# Side-chain replacements in an antibody Fv against alpha-tectorin

The target is a domain of alpha-tectorin (UniProt Q9YH85).

Target sequence: ASCIVSGYGHYLTFDGFSFDFQSSCALVLCTTIHGACERSDTFPTFTVTVTAKNEDRDTSLACVVKQVEVEVFNYYIVIHRAYKYTVMINNERLYLPLKLGQGKVNIFAFGFHIVVETDFGLKVVYDWKTFLSVTIPRSFQNLTYGLCGRYNGNPDDDLVAAGGTPRFGVTDFVQSWAKRDTFCR

Starting Fv, numbered sequentially along each chain: VH: QVQLVQSGAEVKKPGSSVKVSCKASGYTFWSYFMSWVRQAPGQGLEWIGGIIPELGPTNYNAKFQGRVTITVDKSTTTAYMELSSLRSEDTAVYFCAREPGRITELGMDVWGQGTTVTVSS VL: DIQMTQSPSSLSASVGDRVTITCKASQSIDSYLAWYQQKPGKAPKFLIYAASSLQSGVPDRFSGSGSGTDFTLTISSLQPEDFATYFCQQLYDNPYTFGQGTKLEIK

Folding the sequences together gives this model.
Amino acid sequence: ASCIVSGYGHYLTFDGFSFDFQSSCALVLCTTIHGACERSDTFPTFTVTVTAKNEDRDTSLACVVKQVEVEVFNYYIVIHRAYKYTVMINNERLYLPLKLGQGKVNIFAFGFHIVVETDFGLKVVYDWKTFLSVTIPRSFQNLTYGLCGRYNGNPDDDLVAAGGTPRFGVTDFVQSWAKRDTFCR
Amino acid sequence: QVQLVQSGAEVKKPGSSVKVSCKASGYTFWSYFMSWVRQAPGQGLEWIGGIIPELGPTNYNAKFQGRVTITVDKSTTTAYMELSSLRSEDTAVYFCAREPGRITELGMDVWGQGTTVTVSS
Amino acid sequence: DIQMTQSPSSLSASVGDRVTITCKASQSIDSYLAWYQQKPGKAPKFLIYAASSLQSGVPDRFSGSGSGTDFTLTISSLQPEDFATYFCQQLYDNPYTFGQGTKLEIK
């Protein structure tokens, strides 16, 4: 299944729920890490975070994806639109293509996109501008949280906040998945 | 052998649509980005858009946004480009071309033979 | 969109001549530039990737150079089969854009 972020702050969850929200905060799209200690050792853990930027000068507010972060295995991967065809890996900037951990993580160009893929089927595709896709295999059903929802075939429960409580309304839901170390809006 | 074979020439009226096919063979279809490029008579090359076969639609050139749809059929390894609301300035040869993924060797290394689309009243 | 401007738009040369075609980008594209050769009625043929790397099967009389905004395609000793139109293309940003072409005619 795929979760999509597109222009103008448009989000489509794994379960097909769509919503619009514009924010400059770093937002957790998809994570297998939820709550204090609820983790499964039988599946890889990962977190994908998106940071958007509002373009306020030209016309209507246009929203670009400024930065994508992927935390997986022992790698902290940062992809920033200003530094095309490079990524930061654990605070070191490297040129594409990259094969990490003997193929556990591959990062490469594909057309005008950057692709991050893992040996367990996580795939992140970003066009350096407005399109971001996160794809996960079916084995992650019911194991994910964040703005991309629960991946359980039920769009009605996709709005689960970072603390594990259901949220009423898109604004509270999105804000609950903001990383708290940023001053943003 | 790597080949991209396109559908035959089309003559269309203004306001109609055209759908050009591009059959790929001889390589792993989903490992390559597929682009569509056109060339009006006596003119240069213009990129229309492209697709990552496994992911589905990607970005189009803004000039064609709203009029173009690019799709693939994985079972037949065929890409399609449909252009609607045709005008006389859409008269051109339309090419499909692949670009390798997963390497730094960026460029359209194999092209289809081209499909001539003529738009006239 | 990144504009790609080629010079000259056409030129005539004799077999054996050294020919240089330039391509200028409206902003830096690093080395994400390709060169193509197109003969009348045919699809473009891929010549050079990454500004300077020769595609397999392309004769070594072709070479490319440049980075940033200024790029050059050189044919060191022109052959009769090199009569064609040449295009540069940037692959740095969407949309991909091509130069307007340089028509090389044999005197």

None of these binders has been made or assayed, so every structure and outcome is a computed prediction.

## CDR-H3 and CDR-L3 at the target's loops and strands

What does VH T104F, in CDR-H3, do to the starting design?

Prediction: The replacement is tolerated, with about the same modelled affinity. VH T104 rests against P97 in a target loop, whereas the larger phenylalanine only grazes target L96 and P97. Elsewhere, VH L55 gains contact with target K123 and VH F33 loses contact with target F112. The starting design remains the template, the best design so far, on which each new candidate is built.

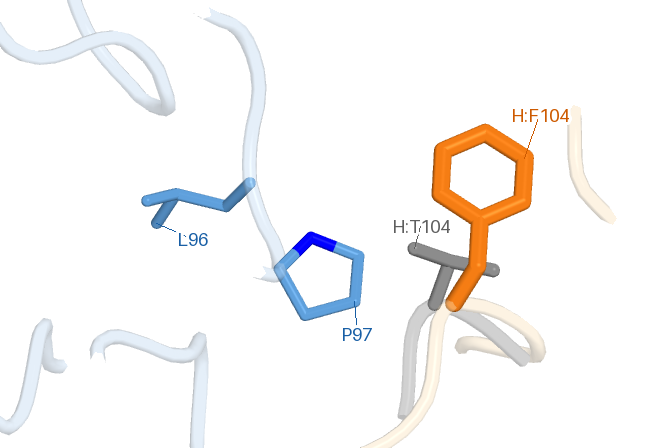
VH T104F beside target L96 and P97, with the old side chain in gray, the new one in orange and target residues in blue. Dashes in these pictures mark polar contacts in a single prediction; the description keeps to bonds found in a majority of the models.

How does VL Y92D, in CDR-L3, fare?

Prediction: Modelled affinity falls sharply. The tyrosine lies against target loop residues K84 and Y85 and has a backbone hydrogen bond to Y85. With aspartate, the Fv has no reliable placement on the target, perhaps because a short, charged group cannot supply the ring's packing surface.

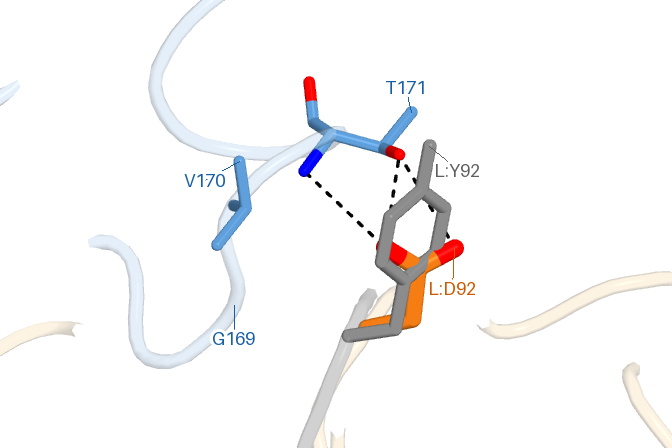
VL Y92D with target G169, V170 and T171, the template overlaid on the candidate's pose.

What follows from VH T104Y, in CDR-H3?

Prediction: This replacement is expected to be advantageous. Like phenylalanine, tyrosine trades threonine's packing on target P97 for a light touch on L96 and P97. VH R102 also comes near the like-charged target K123. The comparison with phenylalanine points to the hydroxyl group, but the contacts do not explain the gain. VH T104Y enters the template.

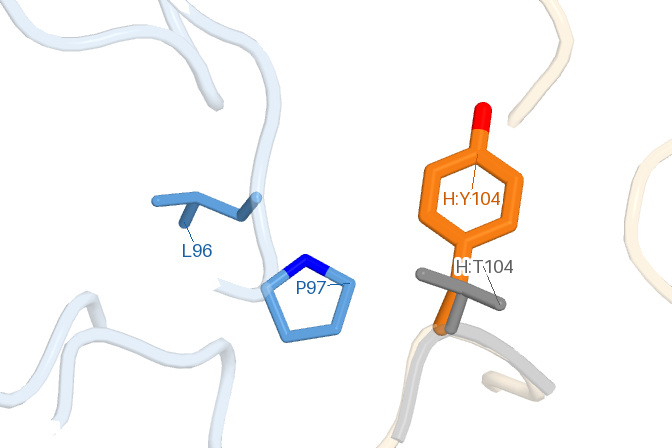
VH T104Y beside target L96 and P97.

What is the effect of VH R102I, in the same loop?

Prediction: It is strongly damaging to computed affinity. The arginine packs against target F108 and forms a salt bridge with target E117, both on strands. Isoleucine has neither the charge nor the reach, and the candidate finds no dependable pose. Arginine's interactions appear to outweigh any repulsion from target K123.

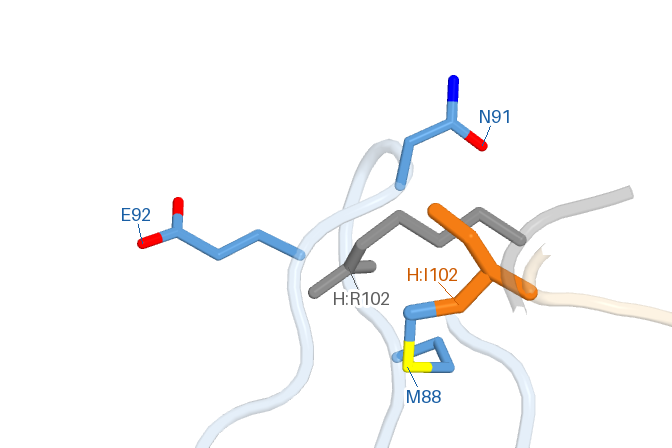
VH R102I with target M88, N91 and E92, the template overlaid on the candidate's pose.

How does the Fv respond to VH E105P, also in CDR-H3?

Prediction: Computed affinity rises. The glutamate has no stable partner on the target, while proline sits against target Y85. Nearby, VH R102 gains packing on target F110, and VH I103 gains a main-chain hydrogen bond with target A109. VH L55 and T58 lose their contacts with target F131 and H113, respectively.

Proline's nonpolar ring suits an aromatic neighbour, and its restricted backbone may hold the loop in a useful shape. The template now carries VH T104Y/E105P.

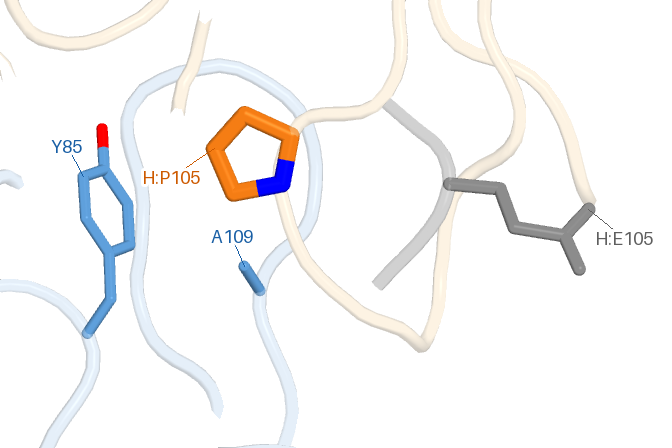
VH E105P with target Y85 and A109, the earlier Fv overlaid on the candidate's pose.

What happens with VL Y92E, in CDR-L3?

Prediction: Expected affinity drops steeply. In this template, the tyrosine has both packing and backbone hydrogen bonds with target K84 and Y85. Glutamate is longer than aspartate and could in principle pair with the lysine, yet it too leaves the pose uncertain. Both results suggest that this site prefers an aromatic surface to a negative charge.

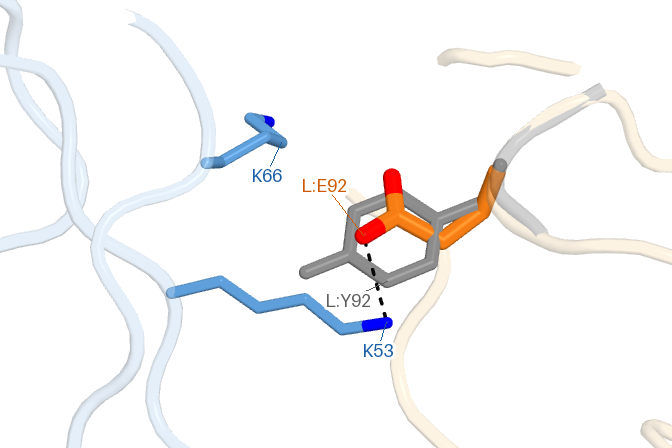
VL Y92E with target K53 and K66, the template overlaid on the candidate's pose.

## CDR-H2 and the region around target F110 and F112

Where does VH E54Y, in CDR-H2, leave the design?

Prediction: Modelled affinity is essentially unchanged. The glutamate only brushes target K123, whereas tyrosine packs against target F110 and K123 and hydrogen-bonds to target E117. VH P53, L55 and P57 pick up contacts as well. Why this fuller interface brings no advantage is unclear, and the template keeps VH E54.

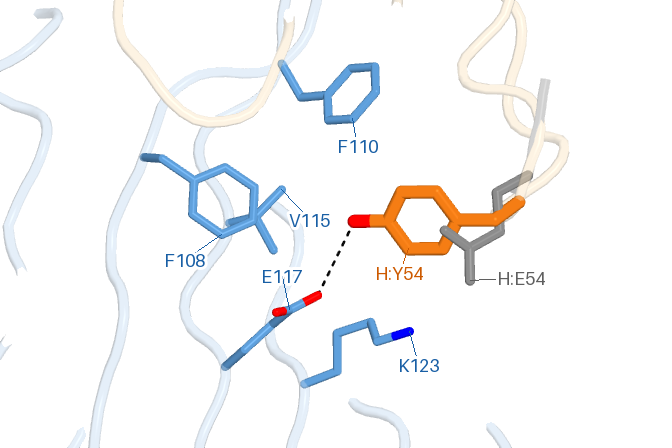
VH E54Y among target F108, F110, V115, E117 and K123.

What does VL Y96H do in CDR-L3?

Prediction: The replacement is predicted to be severely damaging. Histidine still contacts target F112, as tyrosine does, but VL Y92 loses its backbone hydrogen bonds to target K84 and Y85. New contacts between VL D30 and target Y95 evidently do not compensate. The smaller, more polar ring may change how CDR-L3 sits, so that the cost appears at another residue.

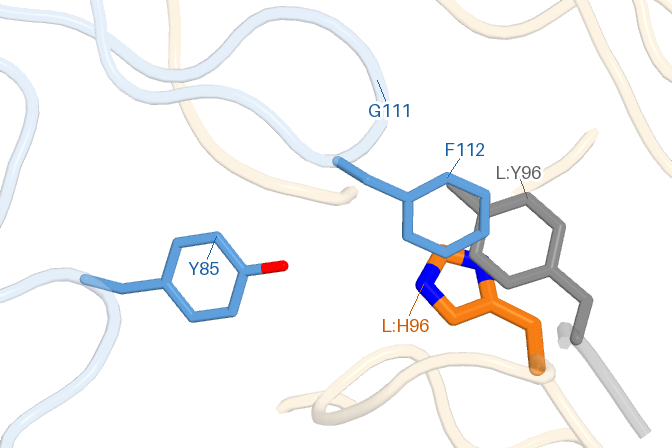
VL Y96H beside target Y85, G111 and F112.

How does a candidate with VH P57Q, in CDR-H2, compare?

Prediction: It is tolerated, with no clear shift in computed affinity. Proline makes no lasting target contact here, and glutamine reaches target loop residue F131. The position seems not to need proline's rigidity, but a flexible polar chain against the phenyl ring apparently adds little. The template stays as it is.

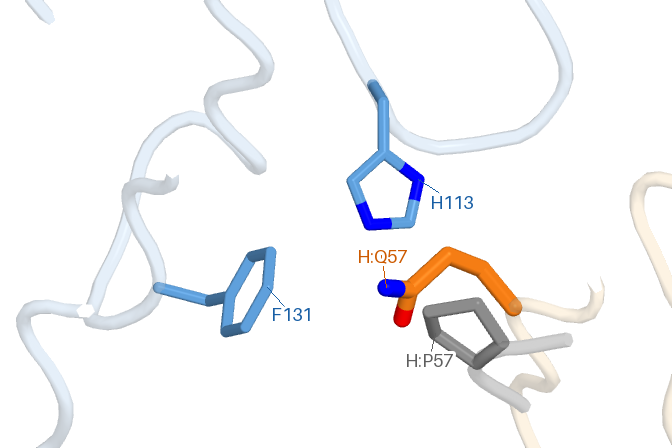
VH P57Q beside target H113 and F131.

What comes of VH I103Y, in CDR-H3?

Prediction: There is a large fall in predicted affinity. Isoleucine packs against target P97 while its main chain hydrogen-bonds to that of target A109. Tyrosine keeps the hydrogen bond but gives up the packing, and neighbouring VH R102 loses contact with target F110. VH L55 gains contacts with target V115 and K123, while VH E54 nears the like-charged target E117. A compact aliphatic side chain probably fits this spot better than a long ring.

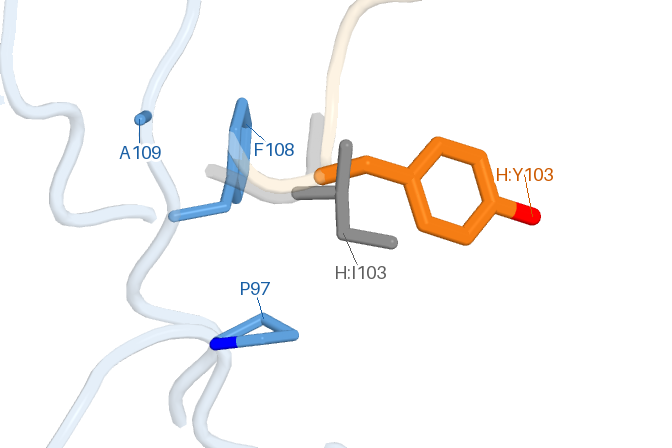
VH I103Y beside target P97, F108 and A109.

What is the result of VH P57Y, in CDR-H2?

Prediction: The replacement is computed to be advantageous. Where proline has no steady partner, tyrosine lies against target V125 and F131 and hydrogen-bonds to target S133. VH N59 gains hydrogen bonds to target H113 and the backbone of target F112, and VH L55 meets target K123. VH F33 loses its packing on target F112, and VL Y92 its backbone hydrogen bond to target K84.

A hydrophobic ring with a polar tip plausibly matches this mixed patch more fully than glutamine does. VH P57Y joins the template.

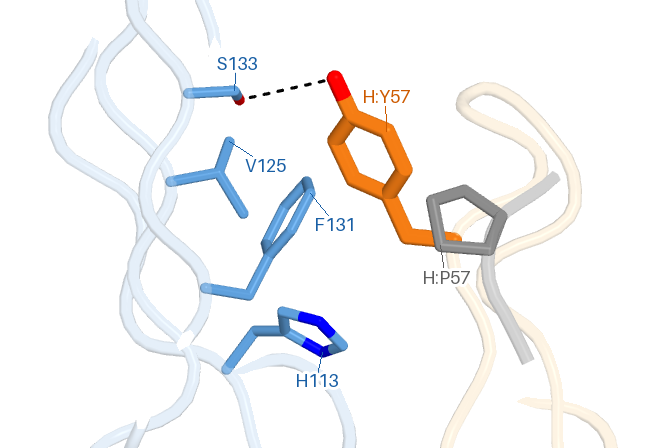
VH P57Y among target H113, V125, F131 and S133.

## CDR-L3 between target F112 and K84

How does VL N94W affect the complex?

Prediction: Modelled affinity falls. Tryptophan retains asparagine's contact with target F112 and adds packing and a backbone hydrogen bond with target K129. Among other shifts, VH E54 gains a salt bridge with target K123, but VH L55 leaves that lysine and VH N59 loses its hydrogen bonds to target F112 and H113. The bulky indole may disturb the fit of nearby CDR-H2, and it is not carried forward.

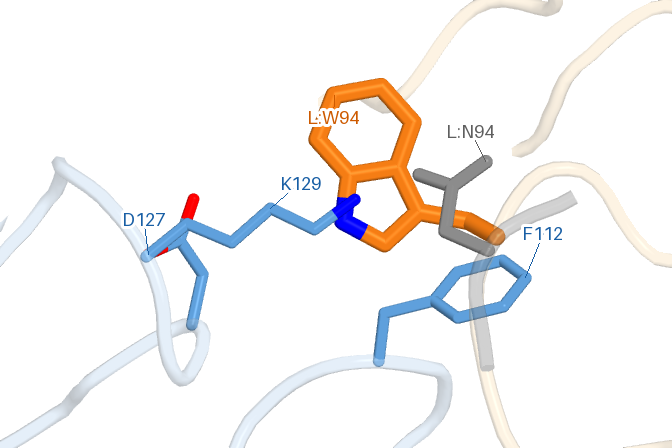
VL N94W beside target F112, D127 and K129.

What about VL D93I, one position earlier?

Prediction: It is expected to be highly damaging. The aspartate forms a salt bridge with target K84. Isoleucine cannot pair with that charge, and the Fv can no longer be placed with confidence.

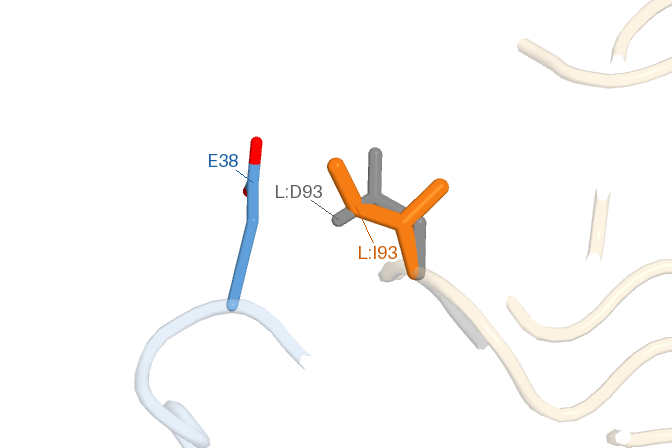
VL D93I with target E38, the template overlaid on the candidate's pose.

And how does VL D93V fare?

Prediction: Computed affinity falls far below the template's. Valine also removes the salt bridge to target K84 and yields no trustworthy pose. Since it is close to aspartate in size, lost charge is a likelier cause than bulk, although the beta-branching shared by valine and isoleucine could also strain the loop. The template keeps VL D93.

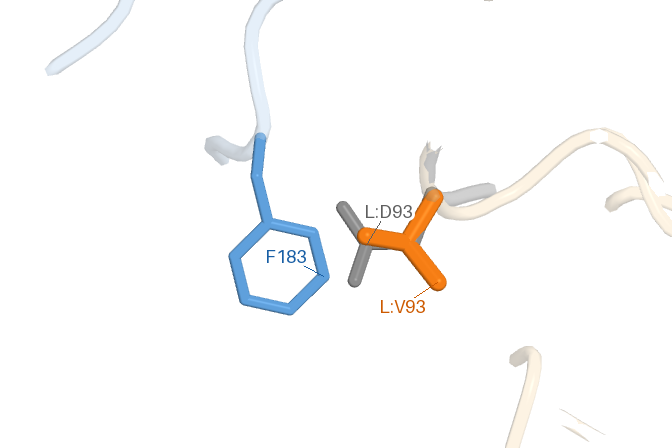
VL D93V with target F183, the template overlaid on the candidate's pose.

## The whole interface

The best design carries VH P57Y/T104Y/E105P with an unchanged VL. Its predicted affinity is far above that of the start, and its interface is modelled with confidence.

Final Fv: VH: QVQLVQSGAEVKKPGSSVKVSCKASGYTFWSYFMSWVRQAPGQGLEWIGGIIPELGYTNYNAKFQGRVTITVDKSTTTAYMELSSLRSEDTAVYFCAREPGRIYPLGMDVWGQGTTVTVSS VL: DIQMTQSPSSLSASVGDRVTITCKASQSIDSYLAWYQQKPGKAPKFLIYAASSLQSGVPDRFSGSGSGTDFTLTISSLQPEDFATYFCQQLYDNPYTFGQGTKLEIK

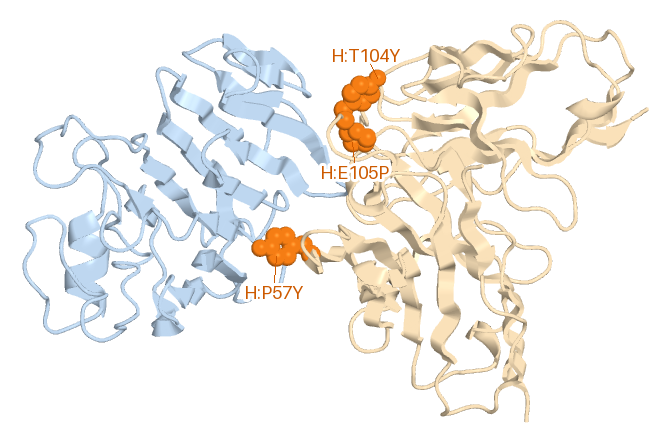
The final complex, with the target in pale blue, the Fv in pale orange and the side chains of VH P57Y/T104Y/E105P as orange spheres.

In CDR-H3, the predictions favor arginine at VH 102 to pair with target E117 and lie against F108 and F110, and isoleucine at VH 103 against target P97. Both also hydrogen-bond through the main chain to target A109. Tyrosine is preferred at VH 104, for no evident contact reason, and proline at VH 105 against target Y85.

In CDR-H2, they favor tyrosine at VH 57, spanning target V125, F131 and S133, while VH 54 accepts glutamate or tyrosine. VH F33, W47, I52 and N59 surround target F110 to H113, though no candidate varies them.

In CDR-L3, they favor tyrosine at VL 92 against target K84 and Y85, aspartate at VL 93 for the salt bridge to K84, and VL N94 and Y96 around target F112.

The predictions argue against acids at VL 92, aliphatic residues in place of the charges at VH 102 and VL 93, bulky rings at VH 103 and VL 94, and histidine at VL 96. They favor leaving these positions intact and building on those that have no steady partner on the target.